# Antibody Fv design against 4-oxalocrotonate tautomerase

The target is bacterial 4-oxalocrotonate tautomerase: MPIISVALGEGQTSTKQREELIRRLTSVAIDITKLPAQAFTVLINELPNDNIGVAGKTLAELRGSGAL

The starting Fv, numbered sequentially along each chain: VH: QVQLQQSGGGLVQPGGSMKIFCAASGFTLSETLLDWVRQSPEKGLEWVAEIFAKQYGGETYYAESVKGRFTITRDDSKSRMSLQMNSLRAEDTGIYYCSGLDEYGEYWGQGTTVTVSS VL: DIQLTQTPLSLPVSLGDQASISCRSSQSLLDSKGNNYLHWYLQKPGQSPKLLIYKASNLYSGVPDRFSGSGSGTDFTLKISSVEAEDLGVYFCSQVFDKPTFGGGTKLEIK

Predicted starting complex, target first:
């Protein structure tokens, strides 16, 4: 069972966009692998912003760095 | 003479579209966290959208009320950011401010009014 | 989303009075390093908001030292030791621990 996993931050996408991701990622994977649609599971993980960091800094740190 | 200068805005009908702009001078836009914040009598100050500095991935985040309808974009070569607003609603009416944050300070534009009305 | 509740909504003062404004958060704004991601802004009529205090207690560059911030976790206070005419306007707290939100504002006005 192929699994396609997508990790996103809360606030990056709408519900409609996540639905479209599921549909379009499945469609692309069917076209490439030639497996039937029911073979694919798509997992969308929306993470709270405090669980997201870039370059060793959390989003809170990046938003709150101030003039220091 | 660090400054954010806003342009665009005006009257638009419900369901319509509009693009507003924020031009930067005196600082490096690509190294700056950029936000749109709007203000209305009904809701006060409301964060709308943000784009992170390029060095931190340049990712975009949106308030729930505007996700899927609004798109924040940064053009570093023109030192300008924009907000594309589609499917506008009466509750999107307000004064839109851009703001920027870098290691040297926090900067705010002067505000531009967007009115969504029949 | 994190809700911020400011009290009072209106604060009438005489010039020279001490003023105190409260901001309460629906969840803690404190990280494991001891930073509180709560900011204070002043908006004067016809102007954009201006940062006064960042991370609960740090005075932003150019802000007079009659302004001070205190508190941690969920309860925060902005104090003005002696109100001047230029301090009149609407004060907002803001958090950036998560997706940014603002308090409803406190109008500082002359009695």
């Amino acid at each position: 069972m192929p699994i396609i996993s997508v990790a996103l931050g809360e606030g990056q996408t709408s519900t409609k966009q996540r639905e479209e991701l599921i549909r379009r990622l499945t469609s692309v994977a069917i076209d490439i692998t030639k497996l039937p649609a029911q073979a694919f599971t798509v997992l969308i993980n929306e993470l709270p912003n405090d669980n997201i960091g870039v370059a060793g800094k959390t989003l809170a740190e990046l938003r709150g760095s101030g003039a220091l | 003479q660090v400054q954010l200068q806003q342009s665009g805005g005006g009257l638009v009908q419900p369901g319509g579209s509009m693009k507003i702009f924020c031009a930067a001078s005196g600082f490096t836009l690509s190294e700056t966290l950029l936000d749109w914040v709007r203000q209305s009598p009904e809701k006060g100050l409301e964060w709308v959208a943000e784009i992170f500095a390029k060095q931190y991935g340049g990712e975009t985040y949106y308030a729930e009320s505007v996700k899927g309808r609004f798109t924040i974009t940064r053009d570093d070569s023109k030192s300008r950011m924009s907000l594309q607003m589609n499917s506008l609603r009466a509750e999107d009416t307000g004064i839109y401010y851009c703001s920027g944050l870098d290691e040297y300070g926090e900067y705010w534009g002067q505000g531009t009014t967007v009115t969504v009305s029949s | 989303d994190i809700q911020l509740t400011q009290t009072p909504l209106s604060l009438p003062v005489s010039l020279g009075d001490q003023a105190s404004i409260s901001c309460r958060s629906s969840q803690s704004l404190l990280d494991s390093k001891g930073n509180n991601y709560l900011h204070w802004y002043l908006q004067k009529p016809g102007q954009s908001p201006k940062l006064l205090i960042y991370k609960a207690s740090n005075l932003y560059s150019g802000v007079p030292d009659r302004f001070s911030g205190s508190g941690s976790g969920t309860d925060f206070t902005l104090k003005i030791s002696s109100v001047e005419a230029e301090d009149l306007g609407v004060y907002f707290c803001s958090q950036v621990f998560d997706k940014p939100t603002f308090g409803g504002g406190t109008k500082l006005e002359i009695k």

Every structure and binding outcome described here is computed rather than measured.

## CDR-H2 and the surface around target Leu62

Trial 1 changes heavy-chain Tyr56 to Phe and light-chain Lys55 to Asn, producing essentially unaltered predicted binding. Tyr56 lies against target Val54, Ala55, Lys57 and Leu62, and Phe keeps all but Val54, which suggests the ring matters more than the hydroxyl. Lys55 only grazes target Gly64 and Ser65, and Asn still brushes Gly64. The starting design remains the running best.

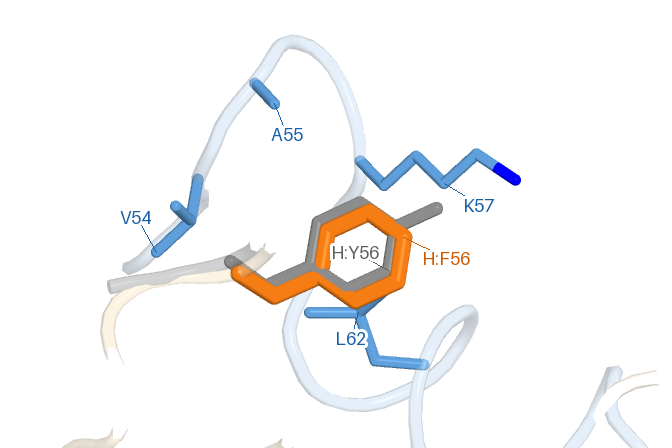
Heavy-chain Tyr56 to Phe, with the old side chain gray, the new one orange, and target Val54, Ala55, Lys57 and Leu62 blue. The close-ups each come from a single predicted structure, whose polar contacts are dashed; only those that persist from model to model count as bonds in the text.

Trial 2 takes heavy-chain Tyr56 to Lys and light-chain Val96 to Leu. According to the prediction, this variant binds worse than the running best. It cannot be placed reliably on the target, so its contacts are unknown. Lys replaces a ring with a positive charge near target Lys57, while Leu adds bulk where Val96 touches target Arg63. Either could be responsible.

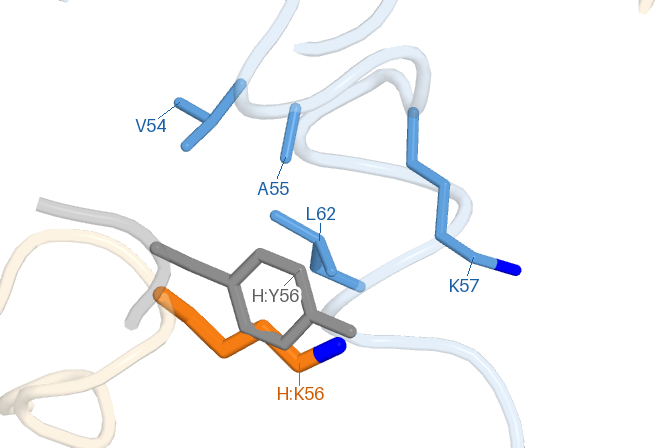
Heavy-chain Tyr56 to Lys, with target Val54, Ala55, Lys57 and Leu62.

In trial 3, heavy-chain Asp102 to Asn and light-chain Asp98 to Ser leave predicted binding flat. Asp102 has no steady contact, whereas Asn forms a backbone-to-backbone hydrogen bond with target Ala67. Ser98 removes a negative charge near target Glu10 and gains a backbone hydrogen bond to Arg63. Lost packing against target Lys57 and Asn49 may offset these gains, and neither mutation is kept.

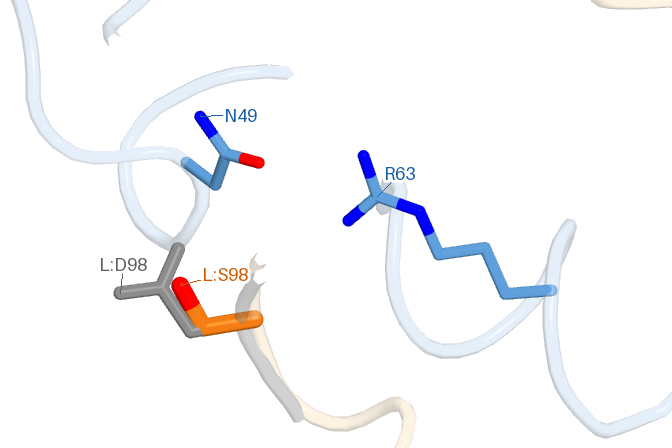
Light-chain Asp98 to Ser, with target Asn49 and Arg63.

The binder in trial 4, bearing heavy-chain Tyr56 to Gln and light-chain Tyr37 to Gln, is predicted to hold the target less well than the running best. Tyr37 in CDR-L1 rests against target Ala60, Glu61 and Gly64, so both mutations trade a broad contacting ring for a flexible amide. No dependable binding arrangement emerges, plausibly because too much packing surface is gone.

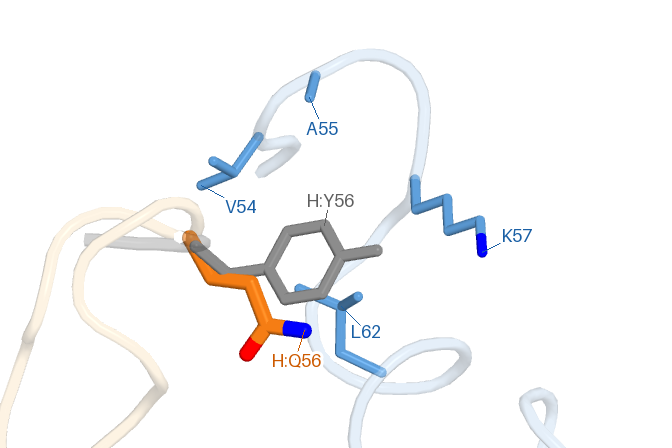
Heavy-chain Tyr56 to Gln, with target Val54, Ala55, Lys57 and Leu62.

Trial 5 combines heavy-chain Phe52 to Tyr with heavy-chain Tyr56 to Ser, and the computed verdict is destabilizing for binding. Phe52 sits against target Leu59, Leu62 and Arg63, a largely greasy setting where an added hydroxyl may lack a partner. Ser is probably too short to cover the neighboring patch. The variant's placement is too uncertain to check either idea.

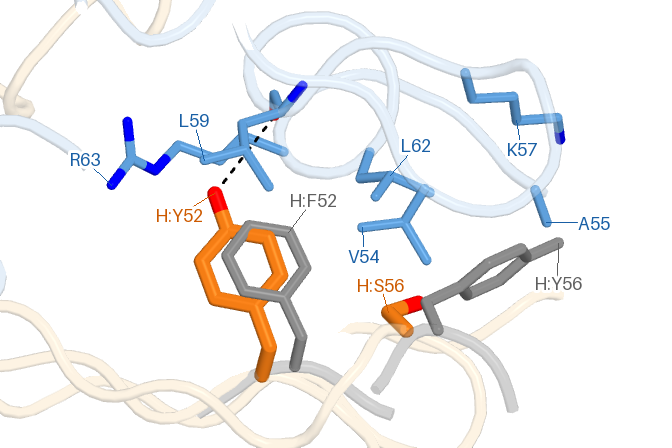
Heavy-chain Phe52 to Tyr and Tyr56 to Ser, with target Val54, Ala55, Lys57, Leu59, Leu62 and Arg63.

## Target Arg63 and its surroundings

What heavy-chain Leu33 to Arg and heavy-chain Tyr104 to Met produce in trial 6 is about the same predicted binding. Leu33 in CDR-H1 touches target Arg63, and Arg keeps that contact despite bringing like charges together. Position 104 makes no lasting contact with either side chain. New packing elsewhere, against target Gly64 and Asn49, may compensate for the repulsion. The running best is unchanged.

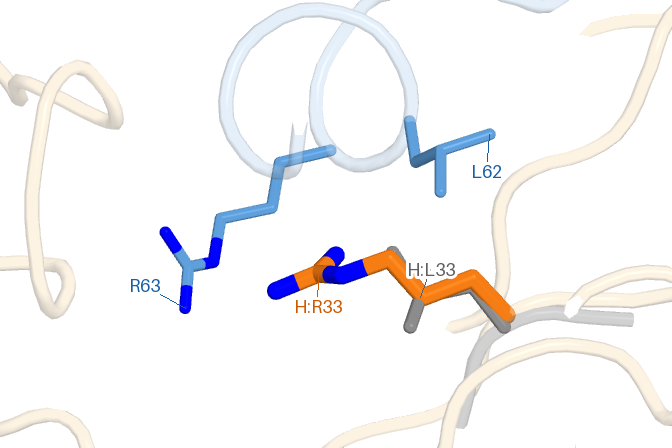
Heavy-chain Leu33 to Arg, with target Leu62 and Arg63.

Trial 7 introduces heavy-chain Tyr56 to Pro and heavy-chain Asp102 to Glu, and the prediction has it binding worse than the running best, with no trustworthy placement. Lengthening the acid at 102, which has no steady contact, looks like the milder mutation. Pro both removes the aromatic surface facing target Leu62 and constrains the CDR-H2 backbone, making it the likelier cause.

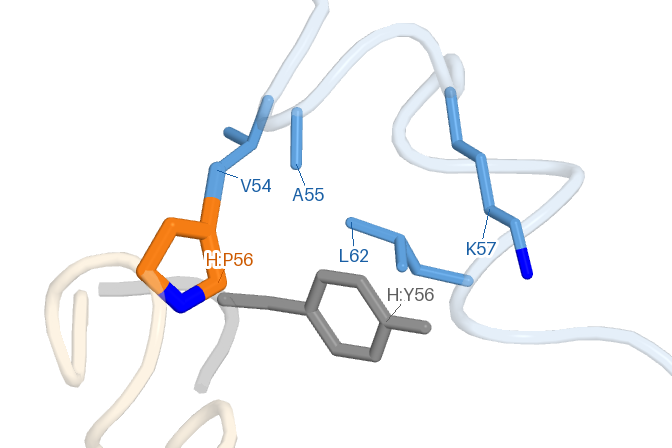
Heavy-chain Tyr56 to Pro, with target Val54, Ala55, Lys57 and Leu62.

With heavy-chain Glu50 to Lys and light-chain Lys99 to Trp in trial 8, predicted binding goes down. Glu50 forms a salt bridge with target Arg63, and reversing its charge should turn attraction into repulsion. Trp also puts a bulky ring where Lys99 only skims target Glu10, Gly11, Asn49 and Arg63. The variant finds no convincing fit, and the two effects cannot be separated.

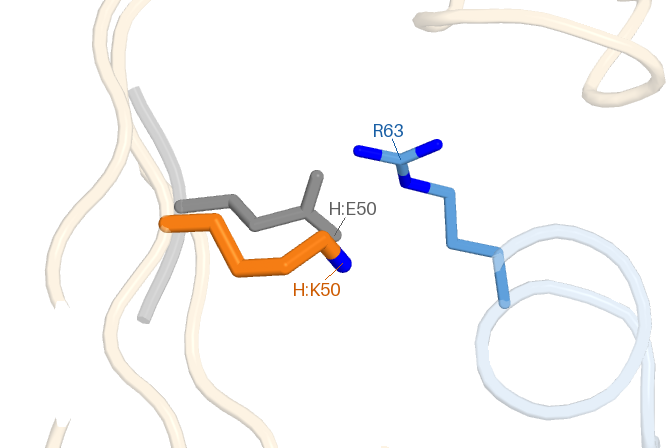
Heavy-chain Glu50 to Lys, with the variant laid onto the earlier design's pose beside target Arg63.

## CDR-L3, the target's Gly11 loop and its C-terminal end

Trial 9's binder carries heavy-chain Leu33 to Gly and light-chain Lys99 to Leu, and is predicted to grip the target better than the running best. Where Lys99 made glancing contacts, Leu settles against target Glu10, Gly11 and Asn49. Gly33 gives up the contact with target Arg63, perhaps leaving it more room, and light-chain Asp98 gains a backbone hydrogen bond to that arginine. Heavy-chain Tyr61 loses target Asn49, and light-chain Tyr54 loses target Gly66. The credit belongs to the pair, and both mutations are carried forward.

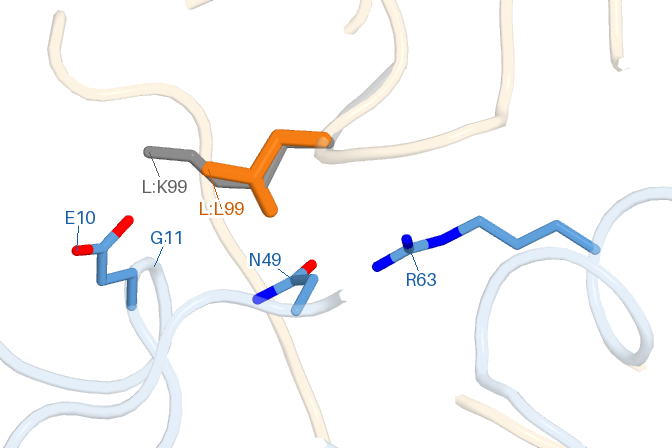
Light-chain Lys99 to Leu, with target Glu10, Gly11, Asn49 and Arg63.

Trial 10 changes heavy-chain Asp102 to Gly and light-chain Val96 to Glu, which computes as stabilizing for binding. Val96 touched target Arg63, whereas Glu also reaches Gly64 and hydrogen-bonds to the backbone of Ser65. Gly102 gives up only a faint contact with target Ala67. Heavy-chain Glu106 and light-chain Tyr41 gain hydrogen bonds to target Ser65, and light-chain Lys55 gains one to the Gly66 backbone. The target's C-terminal end appears to nestle among polar partners, and this variant becomes the running best.

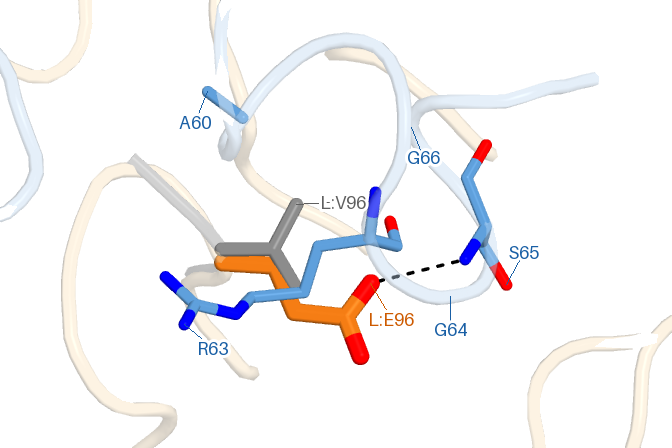
Light-chain Val96 to Glu, with target Ala60, Arg63, Gly64, Ser65 and Gly66.

## Aromatic contacts across both chains

What trial 11 produces, with heavy-chain Tyr56 to Phe and light-chain Leu99 to Phe, is far weaker predicted binding. Tyr56 covers target Val54, Ala55 and Leu62, and Leu99 meets target Gly11 and Asn49, but the variant cannot be positioned with confidence. Phe56 was tolerated in trial 1, albeit in another background, so suspicion falls on the ring at 99.

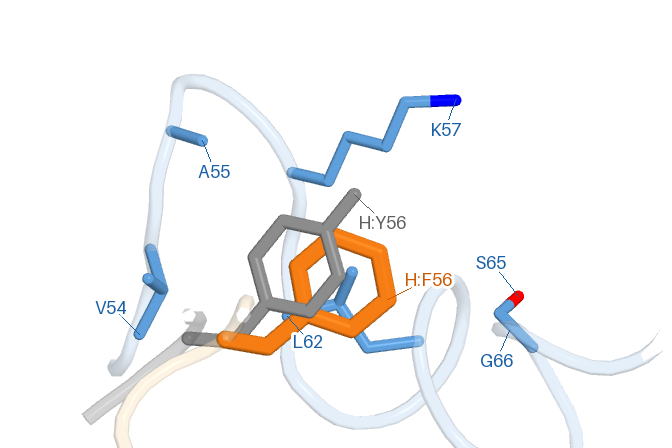
Heavy-chain Tyr56 to Phe, with target Val54, Ala55, Lys57, Leu62, Ser65 and Gly66.

Trial 12 pairs heavy-chain Tyr56 to Trp with light-chain Phe97 to Val. According to the prediction, it binds worse than the running best. Trp keeps target Ala55 and Leu62 but exchanges Val54 for Lys57, and position 97 touches the target only lightly before and after. Heavy-chain Glu106 loses its hydrogen bond to target Ser65, while heavy-chain Leu101 gains packing there and at Gly64. These mixed changes do not clearly explain the decline.

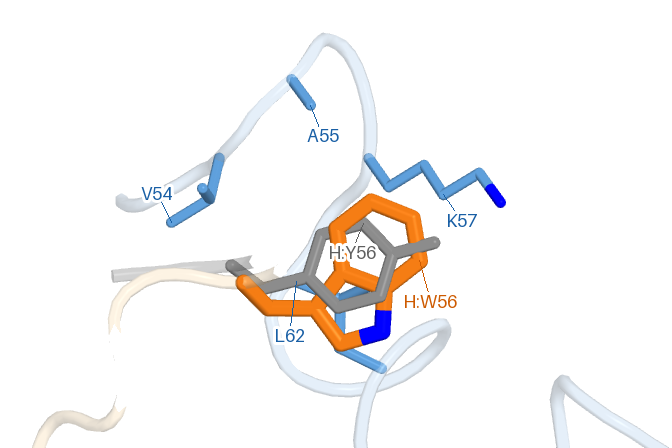
Heavy-chain Tyr56 to Trp, with target Val54, Ala55, Lys57 and Leu62.

Heavy-chain Phe52 to Ile and light-chain Leu99 to Arg, in trial 13, send predicted binding sharply down and leave the complex ill defined. Ile is hydrophobic but lacks the flat face that Phe presents to target Leu59, Leu62 and Arg63. Arg replaces a compact contact at target Gly11 and Asn49 with a long, charged side chain. Both are plausible liabilities.

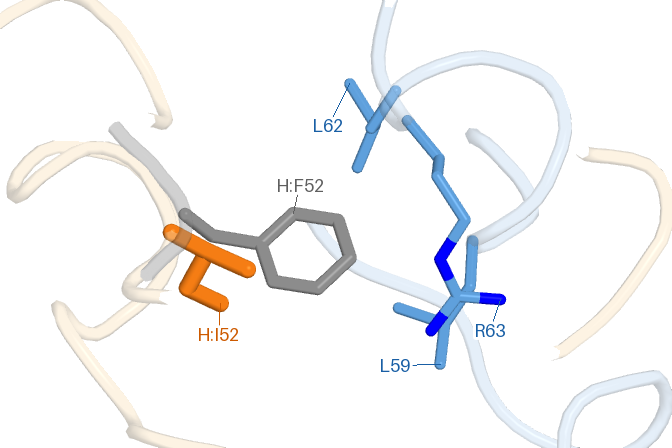
Heavy-chain Phe52 to Ile, with the variant laid onto the earlier design's pose beside target Leu59, Leu62 and Arg63.

The binder in trial 14, bearing light-chain Tyr37 to Leu and light-chain Tyr54 to Val, is expected to bind far worse than the running best. Tyr37 now spans target Ala60, Glu61 and Gly66, while the framework residue Tyr54 supports target Leu68. No reliable arrangement is found for the variant. Smaller aliphatic side chains probably cannot reach across this surface, so hydrophobicity alone seems insufficient.

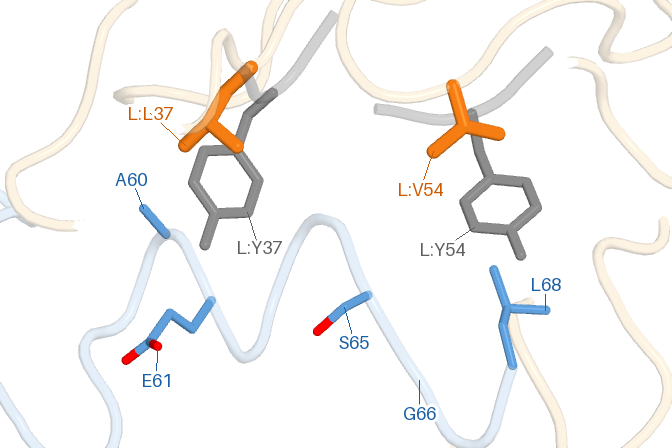
Light-chain Tyr37 to Leu and Tyr54 to Val, with target Ala60, Glu61, Ser65, Gly66 and Leu68.

## The CDR3 loops and target Asn49, Asp50 and Arg63

Trial 15 changes light-chain Glu96 to Gln and light-chain Pro100 to Tyr, and the computed verdict is neutral for binding. Gln loses target Gly64 but retains the contact with Arg63 and the hydrogen bond to the Ser65 backbone, suggesting that hydrogen bonding matters more than charge here. Tyr100 touches target Arg63 as Pro did. New packing against target Ala60 and Ser65 may balance light-chain Asp98's lost backbone bond to Arg63. Neither mutation is kept.

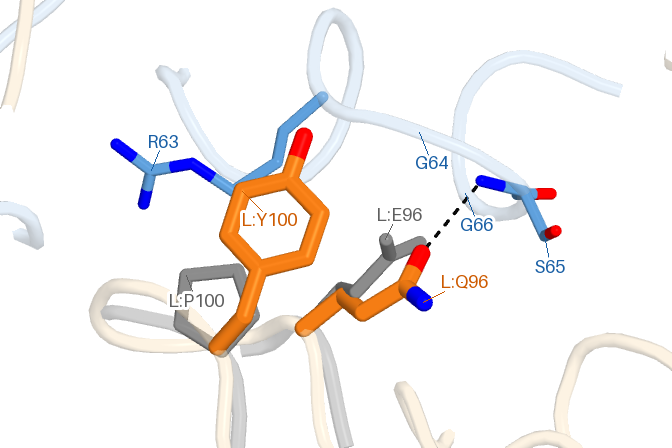
Light-chain Glu96 to Gln and Pro100 to Tyr, with target Arg63, Gly64, Ser65 and Gly66.

In trial 16, heavy-chain Leu101 to Val and light-chain Leu99 to Phe produce much weaker predicted binding. Val101 keeps target Leu68 but exchanges Ala67 for Gly64. Phe99 adds target Glu10 to the contacts with Gly11 and Asn49, yet heavy-chain Lys67 loses its hydrogen bond to the target Thr13 backbone, and heavy-chain Glu106 its bond to Ser65. The larger ring may displace the target's Gly11 loop, although Val101 could contribute to the loss.

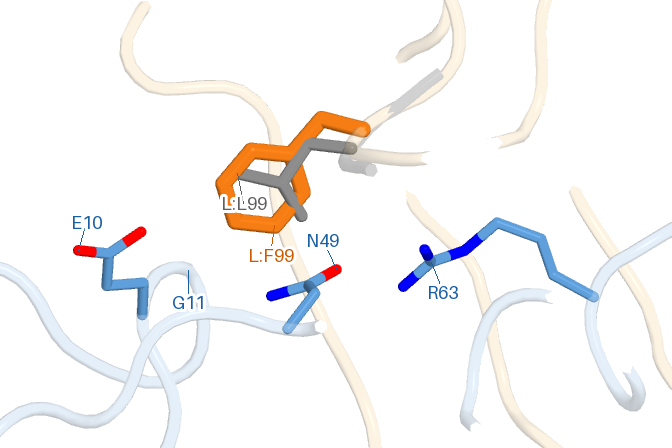
Light-chain Leu99 to Phe, with target Glu10, Gly11, Asn49 and Arg63.

Trial 17 combines heavy-chain Tyr56 to Trp with light-chain Leu99 to Tyr, and the prediction puts its binding far below the running best. The variant has no credible placement. Trp56 still lay against target Ala55 and Leu62 in trial 12, where the decline was smaller, so crowding by another ring beside target Gly11 and Asn49 is a reasonable inference.

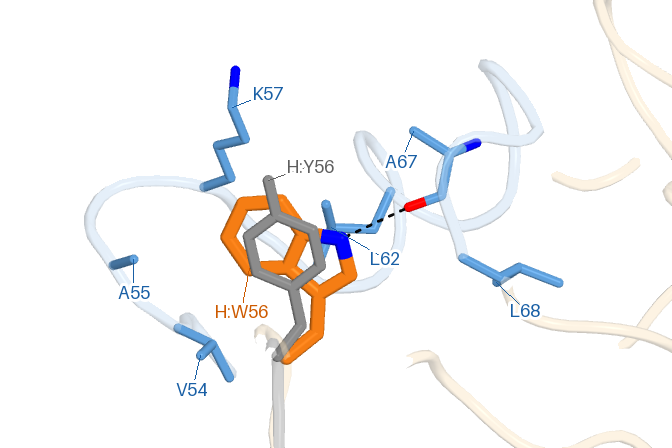
Heavy-chain Tyr56 to Trp, with target Val54, Ala55, Lys57, Leu62, Ala67 and Leu68.

With heavy-chain Gly102 to Asn and light-chain Asp98 to Leu in trial 18, predicted binding goes up. Leu98 keeps the backbone hydrogen bond to target Arg63 and adds packing against Asp50, while removing a negative charge from an acidic neighborhood. Neither Gly nor Asn at 102 contacts the target steadily, and heavy-chain Glu106 loses its bond to target Ser65. The contacts point toward Leu98, though it is not tested alone. Both mutations are kept.

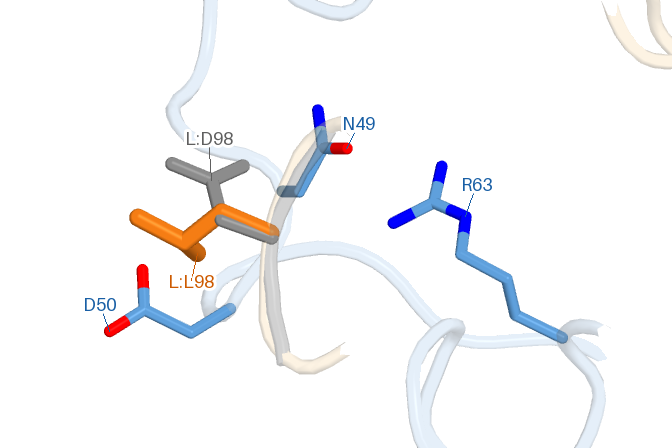
Light-chain Asp98 to Leu, with target Asn49, Asp50 and Arg63.

## The interface as a whole

The trial 18 variant is the best overall: VH: QVQLQQSGGGLVQPGGSMKIFCAASGFTLSETGLDWVRQSPEKGLEWVAEIFAKQYGGETYYAESVKGRFTITRDDSKSRMSLQMNSLRAEDTGIYYCSGLNEYGEYWGQGTTVTVSS VL: DIQLTQTPLSLPVSLGDQASISCRSSQSLLDSKGNNYLHWYLQKPGQSPKLLIYKASNLYSGVPDRFSGSGSGTDFTLKISSVEAEDLGVYFCSQEFLLPTFGGGTKLEIK

It differs from the start by heavy-chain Leu33 to Gly and Asp102 to Asn, and light-chain Val96 to Glu, Asp98 to Leu and Lys99 to Leu. Its predicted binding is far better than the starting design's, with moderate confidence in the modelled interface.

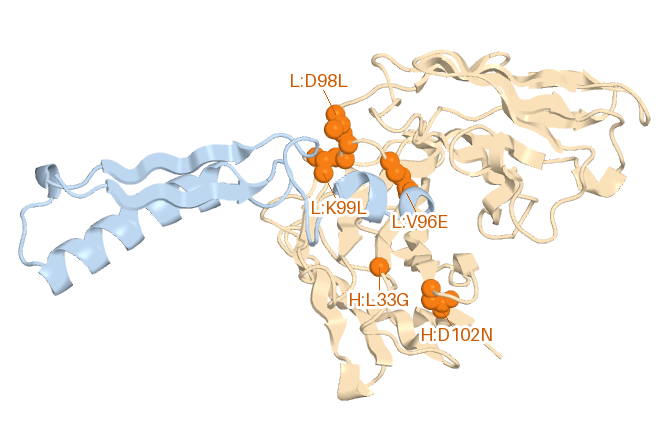
The final complex, with the target pale blue, the binder pale orange, and side chains that differ from the start as orange spheres.

Since every trial pairs mutations, preferences at single positions remain inferences. The predictions favor surrounding target Arg63 with an acid at heavy-chain 50, Phe at heavy-chain 52 and a backbone hydrogen bond from light-chain 98. The patch at target Leu62 suits Tyr, or possibly Phe, at heavy-chain 56. The target's C-terminal end suits Glu or Gln at light-chain 96, tyrosines at light-chain 37, 41 and 54, and Leu at heavy-chain 101. Leucines at light-chain 98 and 99 fit beside target Asp50, Asn49 and Gly11. Heavy-chain Tyr61, Tyr62 and Lys67 also hold the Gly11 loop, and light-chain Lys33 forms a salt bridge with target Glu61, though none of these is varied.

The predictions argue against reversing the charge at heavy-chain 50, removing the aromatic rings at heavy-chain 52 and 56 or light-chain 37 and 54, and placing an aromatic residue or Arg at light-chain 99, where they favor a compact, branched hydrophobic side chain.